# Fitting a minibinder to a helical face of ArsH

A protein surface that mixes nonpolar and charged groups makes competing demands on a partner. Hydrocarbon side chains benefit from being covered, while charges need either water or a complementary group. One largely helical face of the arsenical resistance protein ArsH from Balneolaceae posed this problem to a 67-residue minibinder. All structures and binding effects here were computed, not measured, and may be mistaken.

Target sequence: MLLFNGSLHNVDQDENSFLATVYDHVLQESQDNDLDVNQVDLSKTEVPFFDPYDQTAPEHVEHLIQQFSTEELQIWIAPLYHGSIPGVMKNALDWLQLTSKNESPYLTDKKIGLICISDGTFGIQGINAMTAIAHTLRAWVLPYSIPINKLEAQVRNPDHLASYYRSKIKLMVQLLKEESLKNSQSV

Starting binder: SMSPPELVAAAPNPQDAINALLRRMVQVDQPEVNRALEEALRGLAKEADPKQKELIEAALIILEPQR

The predicted pose of the binder on its target:
Amino acid sequence: MLLFNGSLHNVDQDENSFLATVYDHVLQESQDNDLDVNQVDLSKTEVPFFDPYDQTAPEHVEHLIQQFSTEELQIWIAPLYHGSIPGVMKNALDWLQLTSKNESPYLTDKKIGLICISDGTFGIQGINAMTAIAHTLRAWVLPYSIPINKLEAQVRNPDHLASYYRSKIKLMVQLLKEESLKNSQSV
Amino acid sequence: SMSPPELVAAAPNPQDAINALLRRMVQVDQPEVNRALEEALRGLAKEADPKQKELIEAALIILEPQR
């Protein structure tokens, strides 16, 4: 399974951040479900601007593209920046153009769970942006997405609200795992 | 569409019953359906293994009314 940090936020250096908490819960839940987790973390991988007129990829970008192309199950985590996803996230996904001539181009038949973190109630805007991108890349988006209201979490009991979003993450991982098993049962 | 009790009865094993209830839970958010889902999940928890109990507990937390 691919776990994608679509931001420059370094989850290892800021372990107390809400994004780091969400990222760690997804990682732990996936491992608890016996999923091999491959991580794509934009805070640790400098991705140059995609240029459609010069598509030469550095080795680390070729590796990132291979991770996206190989992993049938994916979870994308993004903060909400100015009503959408971070620019670095969109730029990284643009590099998937290099797979356009493969037998299975882009994210064809990948199953993707979406998580967006915002300070208010607008996390659905990030979910909608990621959904449009994923569908254009020919992926299947799980009909269970998690827009997280970070400000609501700070107003409610943090332990109760953390349990609530942890439960939603557990549900997302279970639903993704189930979709993988359906495909293998048909073969 | 099938009710939560009908989904449990149609499932070939307890894990498939849980998965069917989870799929229904994400498709419909209505008080009567949510109560039937909760009852069916609590019934399955009685014979569930530890991993299944954790999954049922997570589902029950999500089904609780929010204020």

The site placed the target's L171, L175, Y144 and Y164 among the polar S167 and Q174 and the charged K168, K170, E178 and K182. The binder met it with helices 2 and 4. Each variant was made from the working design, the best up to that point, and compared with it.

## R to Q at position 67

Changing R to Q at position 67 left predicted affinity about the same. The backbone of this terminal binder residue had formed a hydrogen bond to the target's R156, whereas Q67 held no steady contact. That bond apparently mattered little, and the mutation was not kept.

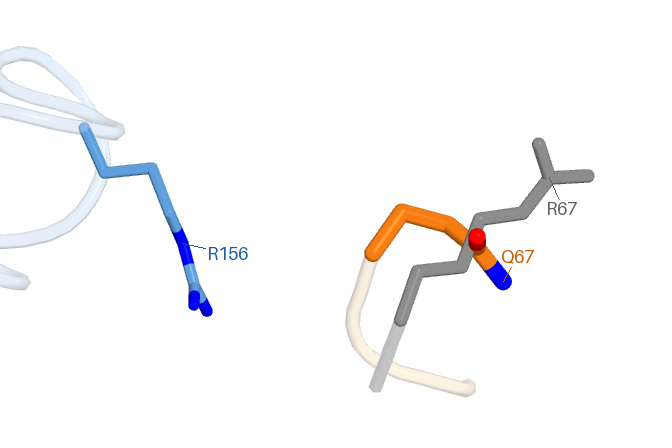
R to Q at position 67 near the target's R156, with the old side chain gray, the new one orange and target residues blue. Dashes in these pictures mark polar contacts in a single prediction; the text goes by what most predictions agree on, which may be fewer bonds.

## A to Q at position 58

With A to Q at position 58, predicted affinity fell sharply. The binder's A58, in helix 4, had rested against the target's S167 and K170, and the variant could not be placed reliably. A spot that suited a methyl group probably had no room for glutamine.

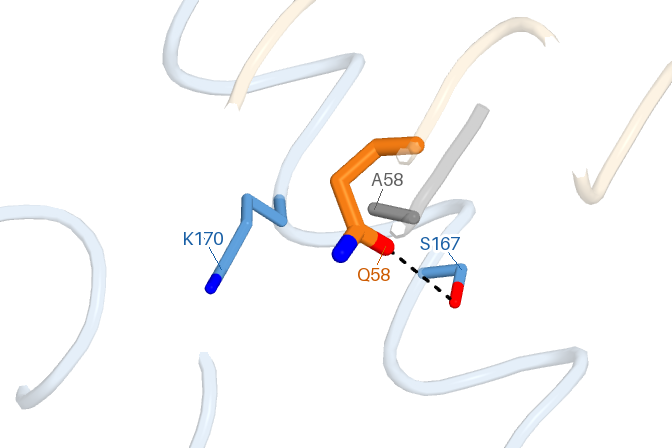
A to Q at position 58, with the target's S167 and K170.

## N to S at position 19 and R to V at position 67

Combining N to S at position 19 with R to V at position 67 made little difference to the prediction. In helix 2, N19 had hydrogen-bonded to the target's Q174 and lain against E178; S19 bonded to E178 instead. V67 made no lasting contact, and the binder's M25 lost touch with the target's L171. One polar interaction may have substituted for another, but neither mutation was retained.

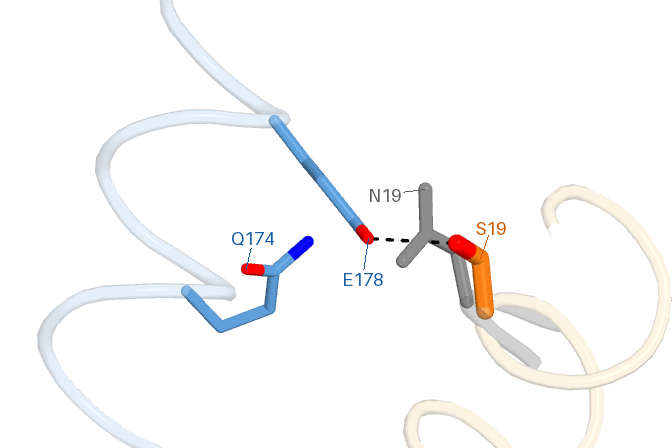
N to S at position 19, with the target's Q174 and E178.

## K to P at position 51 and A to F at position 58

The variant carrying K to P at position 51 and A to F at position 58 came out far behind in the prediction, with no dependable binding geometry. K51 had donated a hydrogen bond to the backbone of the target's D32. Proline cannot do this and may have distorted helix 4, while phenylalanine may have crowded the target's S167 and K170. Either could account for the loss.

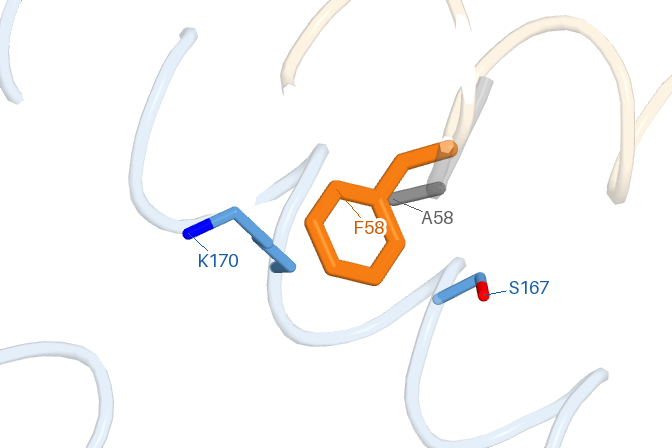
A to F at position 58, with the target's S167 and K170.

## I to T at position 62

Predicted affinity fell after I to T at position 62. The binder's I62 had nestled among the target's S167, K168 and L171, and the variant's placement was uncertain. Threonine keeps the branched shape but is smaller and carries a hydroxyl, plausibly a poor partner for leucine and the hydrocarbon stem of lysine.

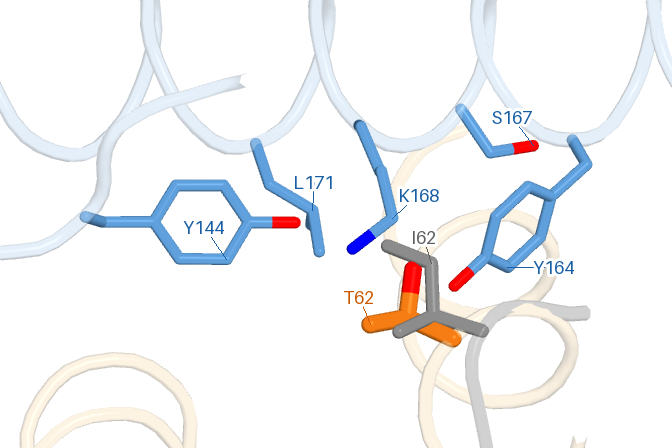
I to T at position 62, with the target's Y144, Y164, S167, K168 and L171.

## N to L at position 19

The mutation N to L at position 19 came out behind in the prediction and gave no reliable complex. Leucine is close to asparagine in size but cannot hydrogen-bond through its side chain to the target's Q174 or E178. Since the earlier serine variant had held level, polarity seemed more important here than size.

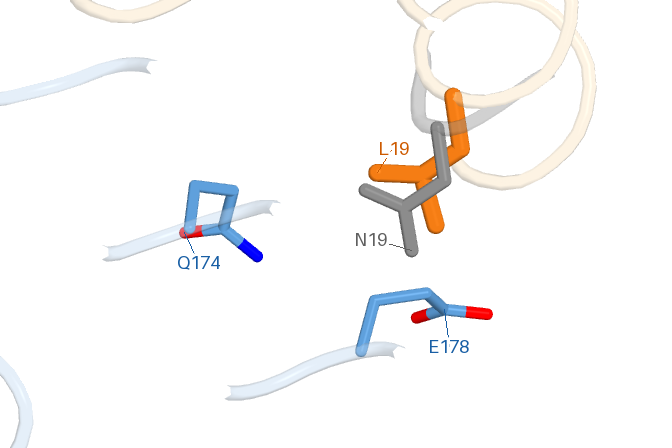
N to L at position 19, with the target's Q174 and E178.

## L to M at position 22 and I to K at position 61

Together, L to M at position 22 and I to K at position 61 lowered predicted affinity and left the binding mode unresolved. L22 had touched the target's L171, and I61 its Y164 and S167. Methionine added flexibility, and lysine put a positive charge on a helix facing target lysines. Their separate costs could not be determined.

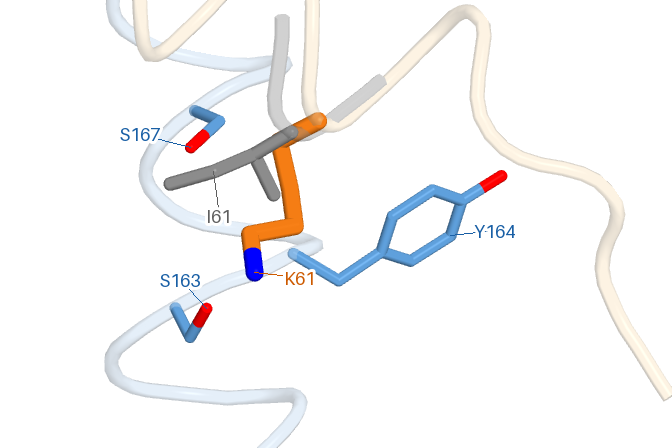
I to K at position 61, with the target's S163, Y164 and S167.

## R to E at position 23 and I to T at position 61

Predicted affinity dropped steeply with R to E at position 23 and I to T at position 61, and no trustworthy arrangement emerged. R23 had formed a salt bridge with the target's E178, though it also lay near the like-charged K182. Reversing its charge probably turned the attraction to E178 into repulsion. Threonine also offered less nonpolar surface to the target's Y164, so the loss may have been shared.

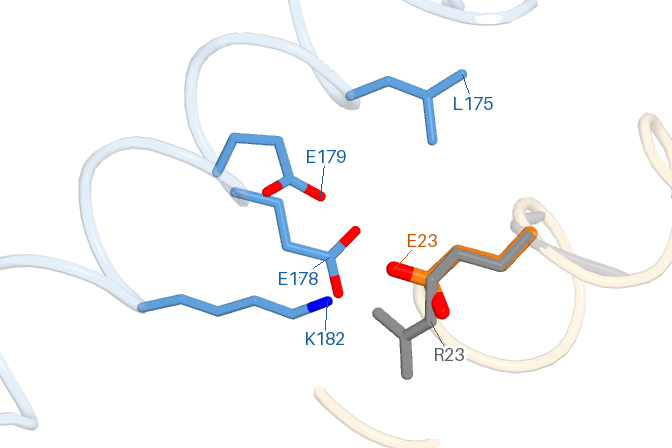
R to E at position 23, with the variant laid onto the earlier design's pose beside the target's L175, E178, E179 and K182.

## L to H at position 55

A variant with L to H at position 55 finished far behind in the prediction. The binder's L55 had lain against the target's K170 and Q174, while the histidine variant had no convincing placement. Both target residues have hydrocarbon stems beneath their polar tips, which likely suited leucine better than a polar ring.

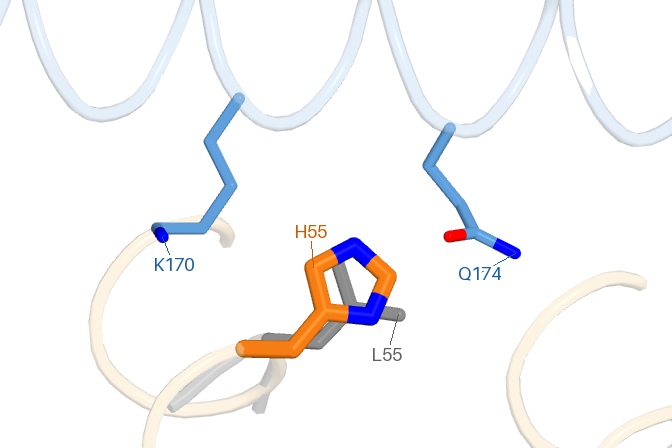
L to H at position 55, with the variant laid onto the earlier design's pose beside the target's K170 and Q174.

## L to I at position 22

Exchanging L to I at position 22 left predicted affinity essentially unchanged. I22 preserved the contact with the target's L171 and also reached L175. This patch seemed to accept either isomer, but the added contact brought no clear benefit, so the working design kept leucine.

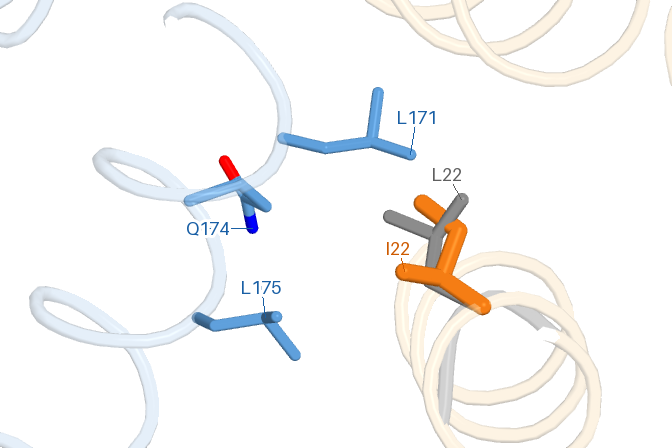
L to I at position 22, with the target's L171, Q174 and L175.

## P to E at position 65

With P to E at position 65, predicted affinity rose. P65, near the end of helix 4, had made no steady contact. E65 formed a salt bridge with the target's R156 and leaned on Y164, which the binder's I61 no longer touched. The new interactions probably helped, and removing proline may have steadied the helix. This variant became the working design.

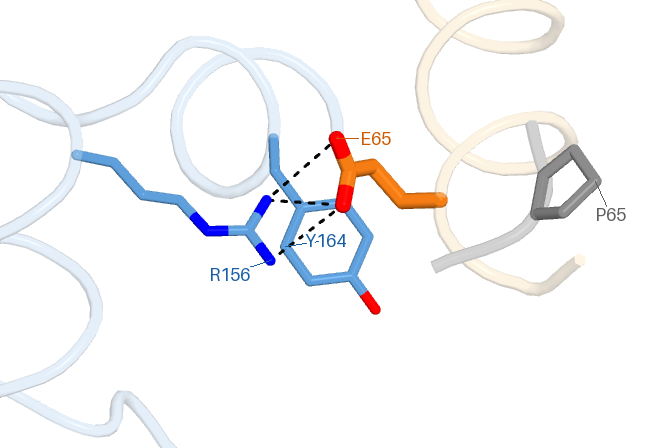
P to E at position 65, with the old binder laid onto the new pose beside the target's R156 and Y164.

## P to V at position 4 and I to V at position 62

The pair P to V at position 4 and I to V at position 62 came out ahead in the prediction, and both were carried forward. Position 4, in helix 1, had no steady target contact before or after. V62 retained the target's S167, K168 and L171 as neighbors and added Y164. Valine resembles the threonine tried earlier but lacks its hydroxyl, suggesting that a smaller residue could fit if it stayed nonpolar. Neither mutation was tested alone, so the gain belonged to the pair.

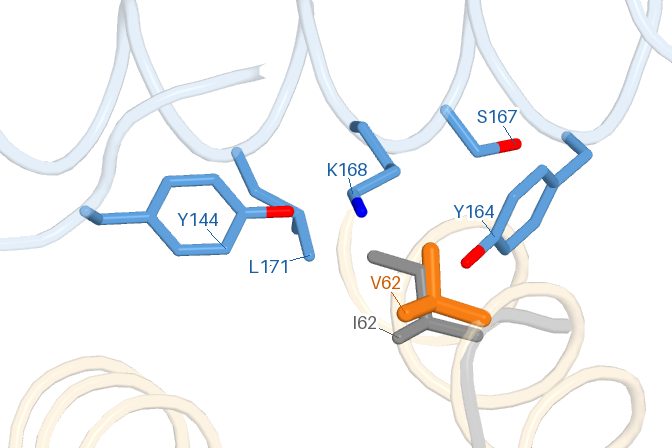
I to V at position 62, with the target's Y144, Y164, S167, K168 and L171.

## L to H at position 22

Introducing L to H at position 22 caused a large fall in predicted affinity. In the working design, L22 touched the target's L171 and Q174; the variant could not be positioned with confidence. A rigid, polar ring was probably ill suited to a place where leucine and isoleucine had performed alike.

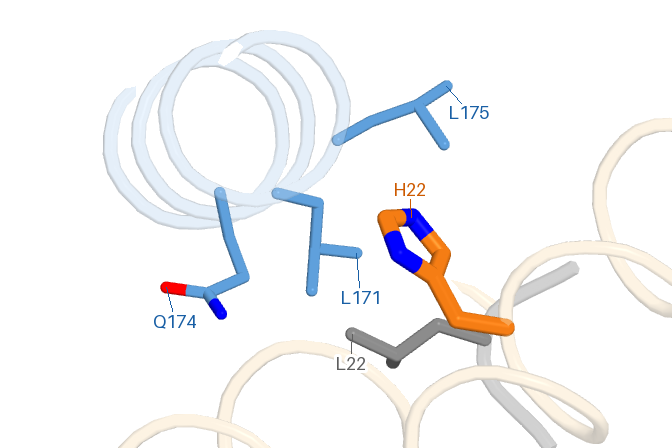
L to H at position 22, with the target's L171, Q174 and L175.

## A to I at position 58

The mutation A to I at position 58 put the variant far behind in the prediction, without a well-defined complex. Isoleucine is nonpolar like alanine, yet fared as badly as glutamine. Size was therefore the likelier obstacle, with helix 4 passing too close to the target's S167 and K170 to admit more bulk.

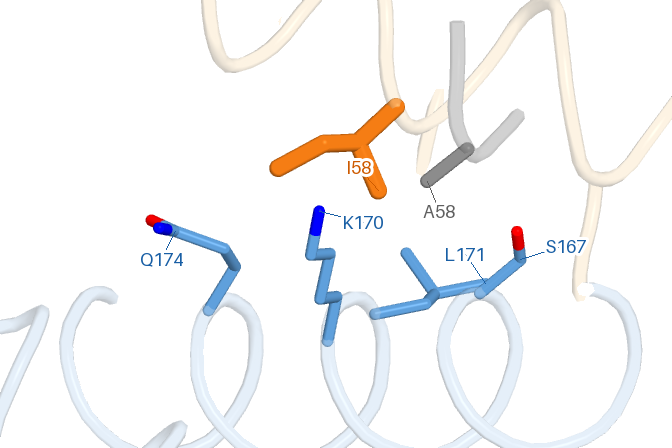
A to I at position 58, with the target's S167, K170, L171 and Q174.

## A to M at position 59

Predicted affinity rose on changing A to M at position 59. A59 had only grazed the target's L171, whereas M59 settled against it, and the binder's L22 gained contact with the target's L175. The long, flexible side chain appeared to fill space that alanine had left open. M59 joined the working design.

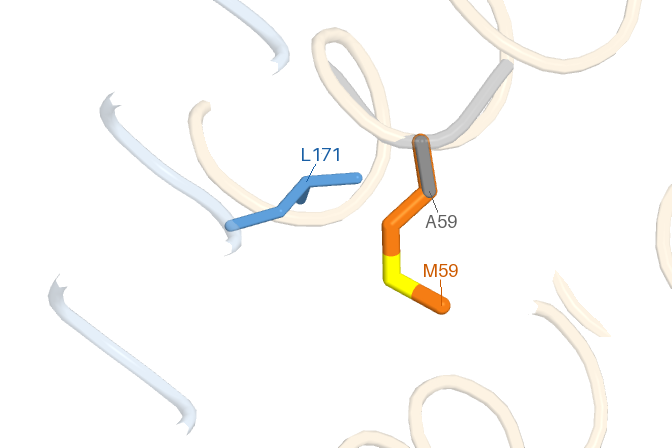
A to M at position 59, with the target's L171.

## L to F at position 22 and I to V at position 61

Pairing L to F at position 22 with I to V at position 61 lowered predicted affinity greatly. F22 kept the target's L171 and L175 but lost Q174, while V61 still touched S167. The binder's N19 lost its hydrogen bond to Q174, M25 left L171, and A58 gave up K170 and met L171. The larger ring may have shifted the interface, although a contribution from valine could not be excluded.

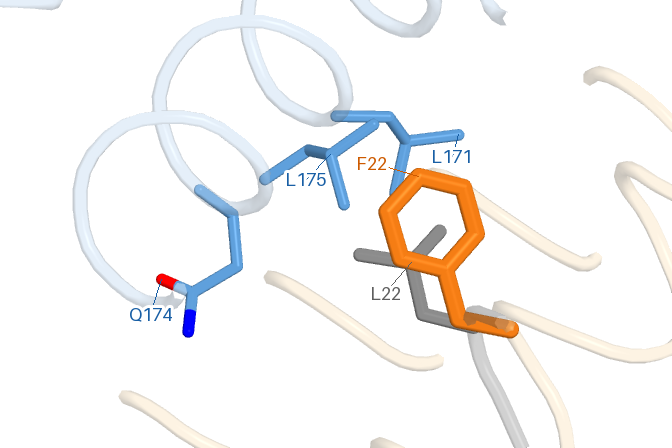
L to F at position 22, with the target's L171, Q174 and L175.

## What the predictions favor at this site

The best design carried V4, M59, V62 and E65. It came out far ahead of the starting binder in the prediction, with a confidently modelled interface.

Final binder: SMSVPELVAAAPNPQDAINALLRRMVQVDQPEVNRALEEALRGLAKEADPKQKELIEAMLIVLEEQR

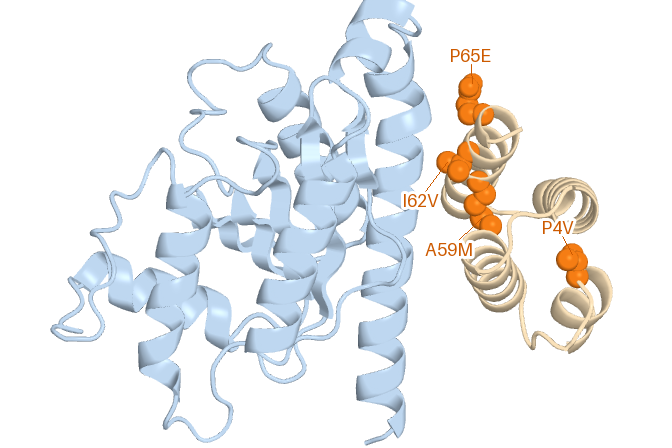
The whole final complex, with the target pale blue, the binder pale orange and side chains that differ from the start as orange spheres.

The predictions favored nonpolar cover for the target's L171, supplied by the binder's L22, M25, M59 and V62, with V26 beside the target's Y144 and L175. Binder position 22 suited leucine or isoleucine, 55 leucine, and 62 valine or isoleucine. Methionine was preferred to alanine at 59, whereas neighboring 58 did best as alanine. I61 remained, though it was never varied alone.

Around this core, the predictions favored a polar residue at binder position 19, facing the target's Q174 and E178, and glutamate over proline at 65. In the final model, E65 hydrogen-bonded to the target's H160 and lay against H160 and Y164, so its earlier bridge to R156 was not a fixed feature. The binder's R23 and E54 paired with the target's E178 and K170, and K51 bonded to the backbone of the target's D32.

The clearest things to avoid in the binder, by these predictions, were bulk at 58, histidine at 22 or 55, threonine at 62 and leucine at 19. Phenylalanine at 22, charge reversal at 23 and proline at 51 were also suspect, though each was tried only alongside another mutation.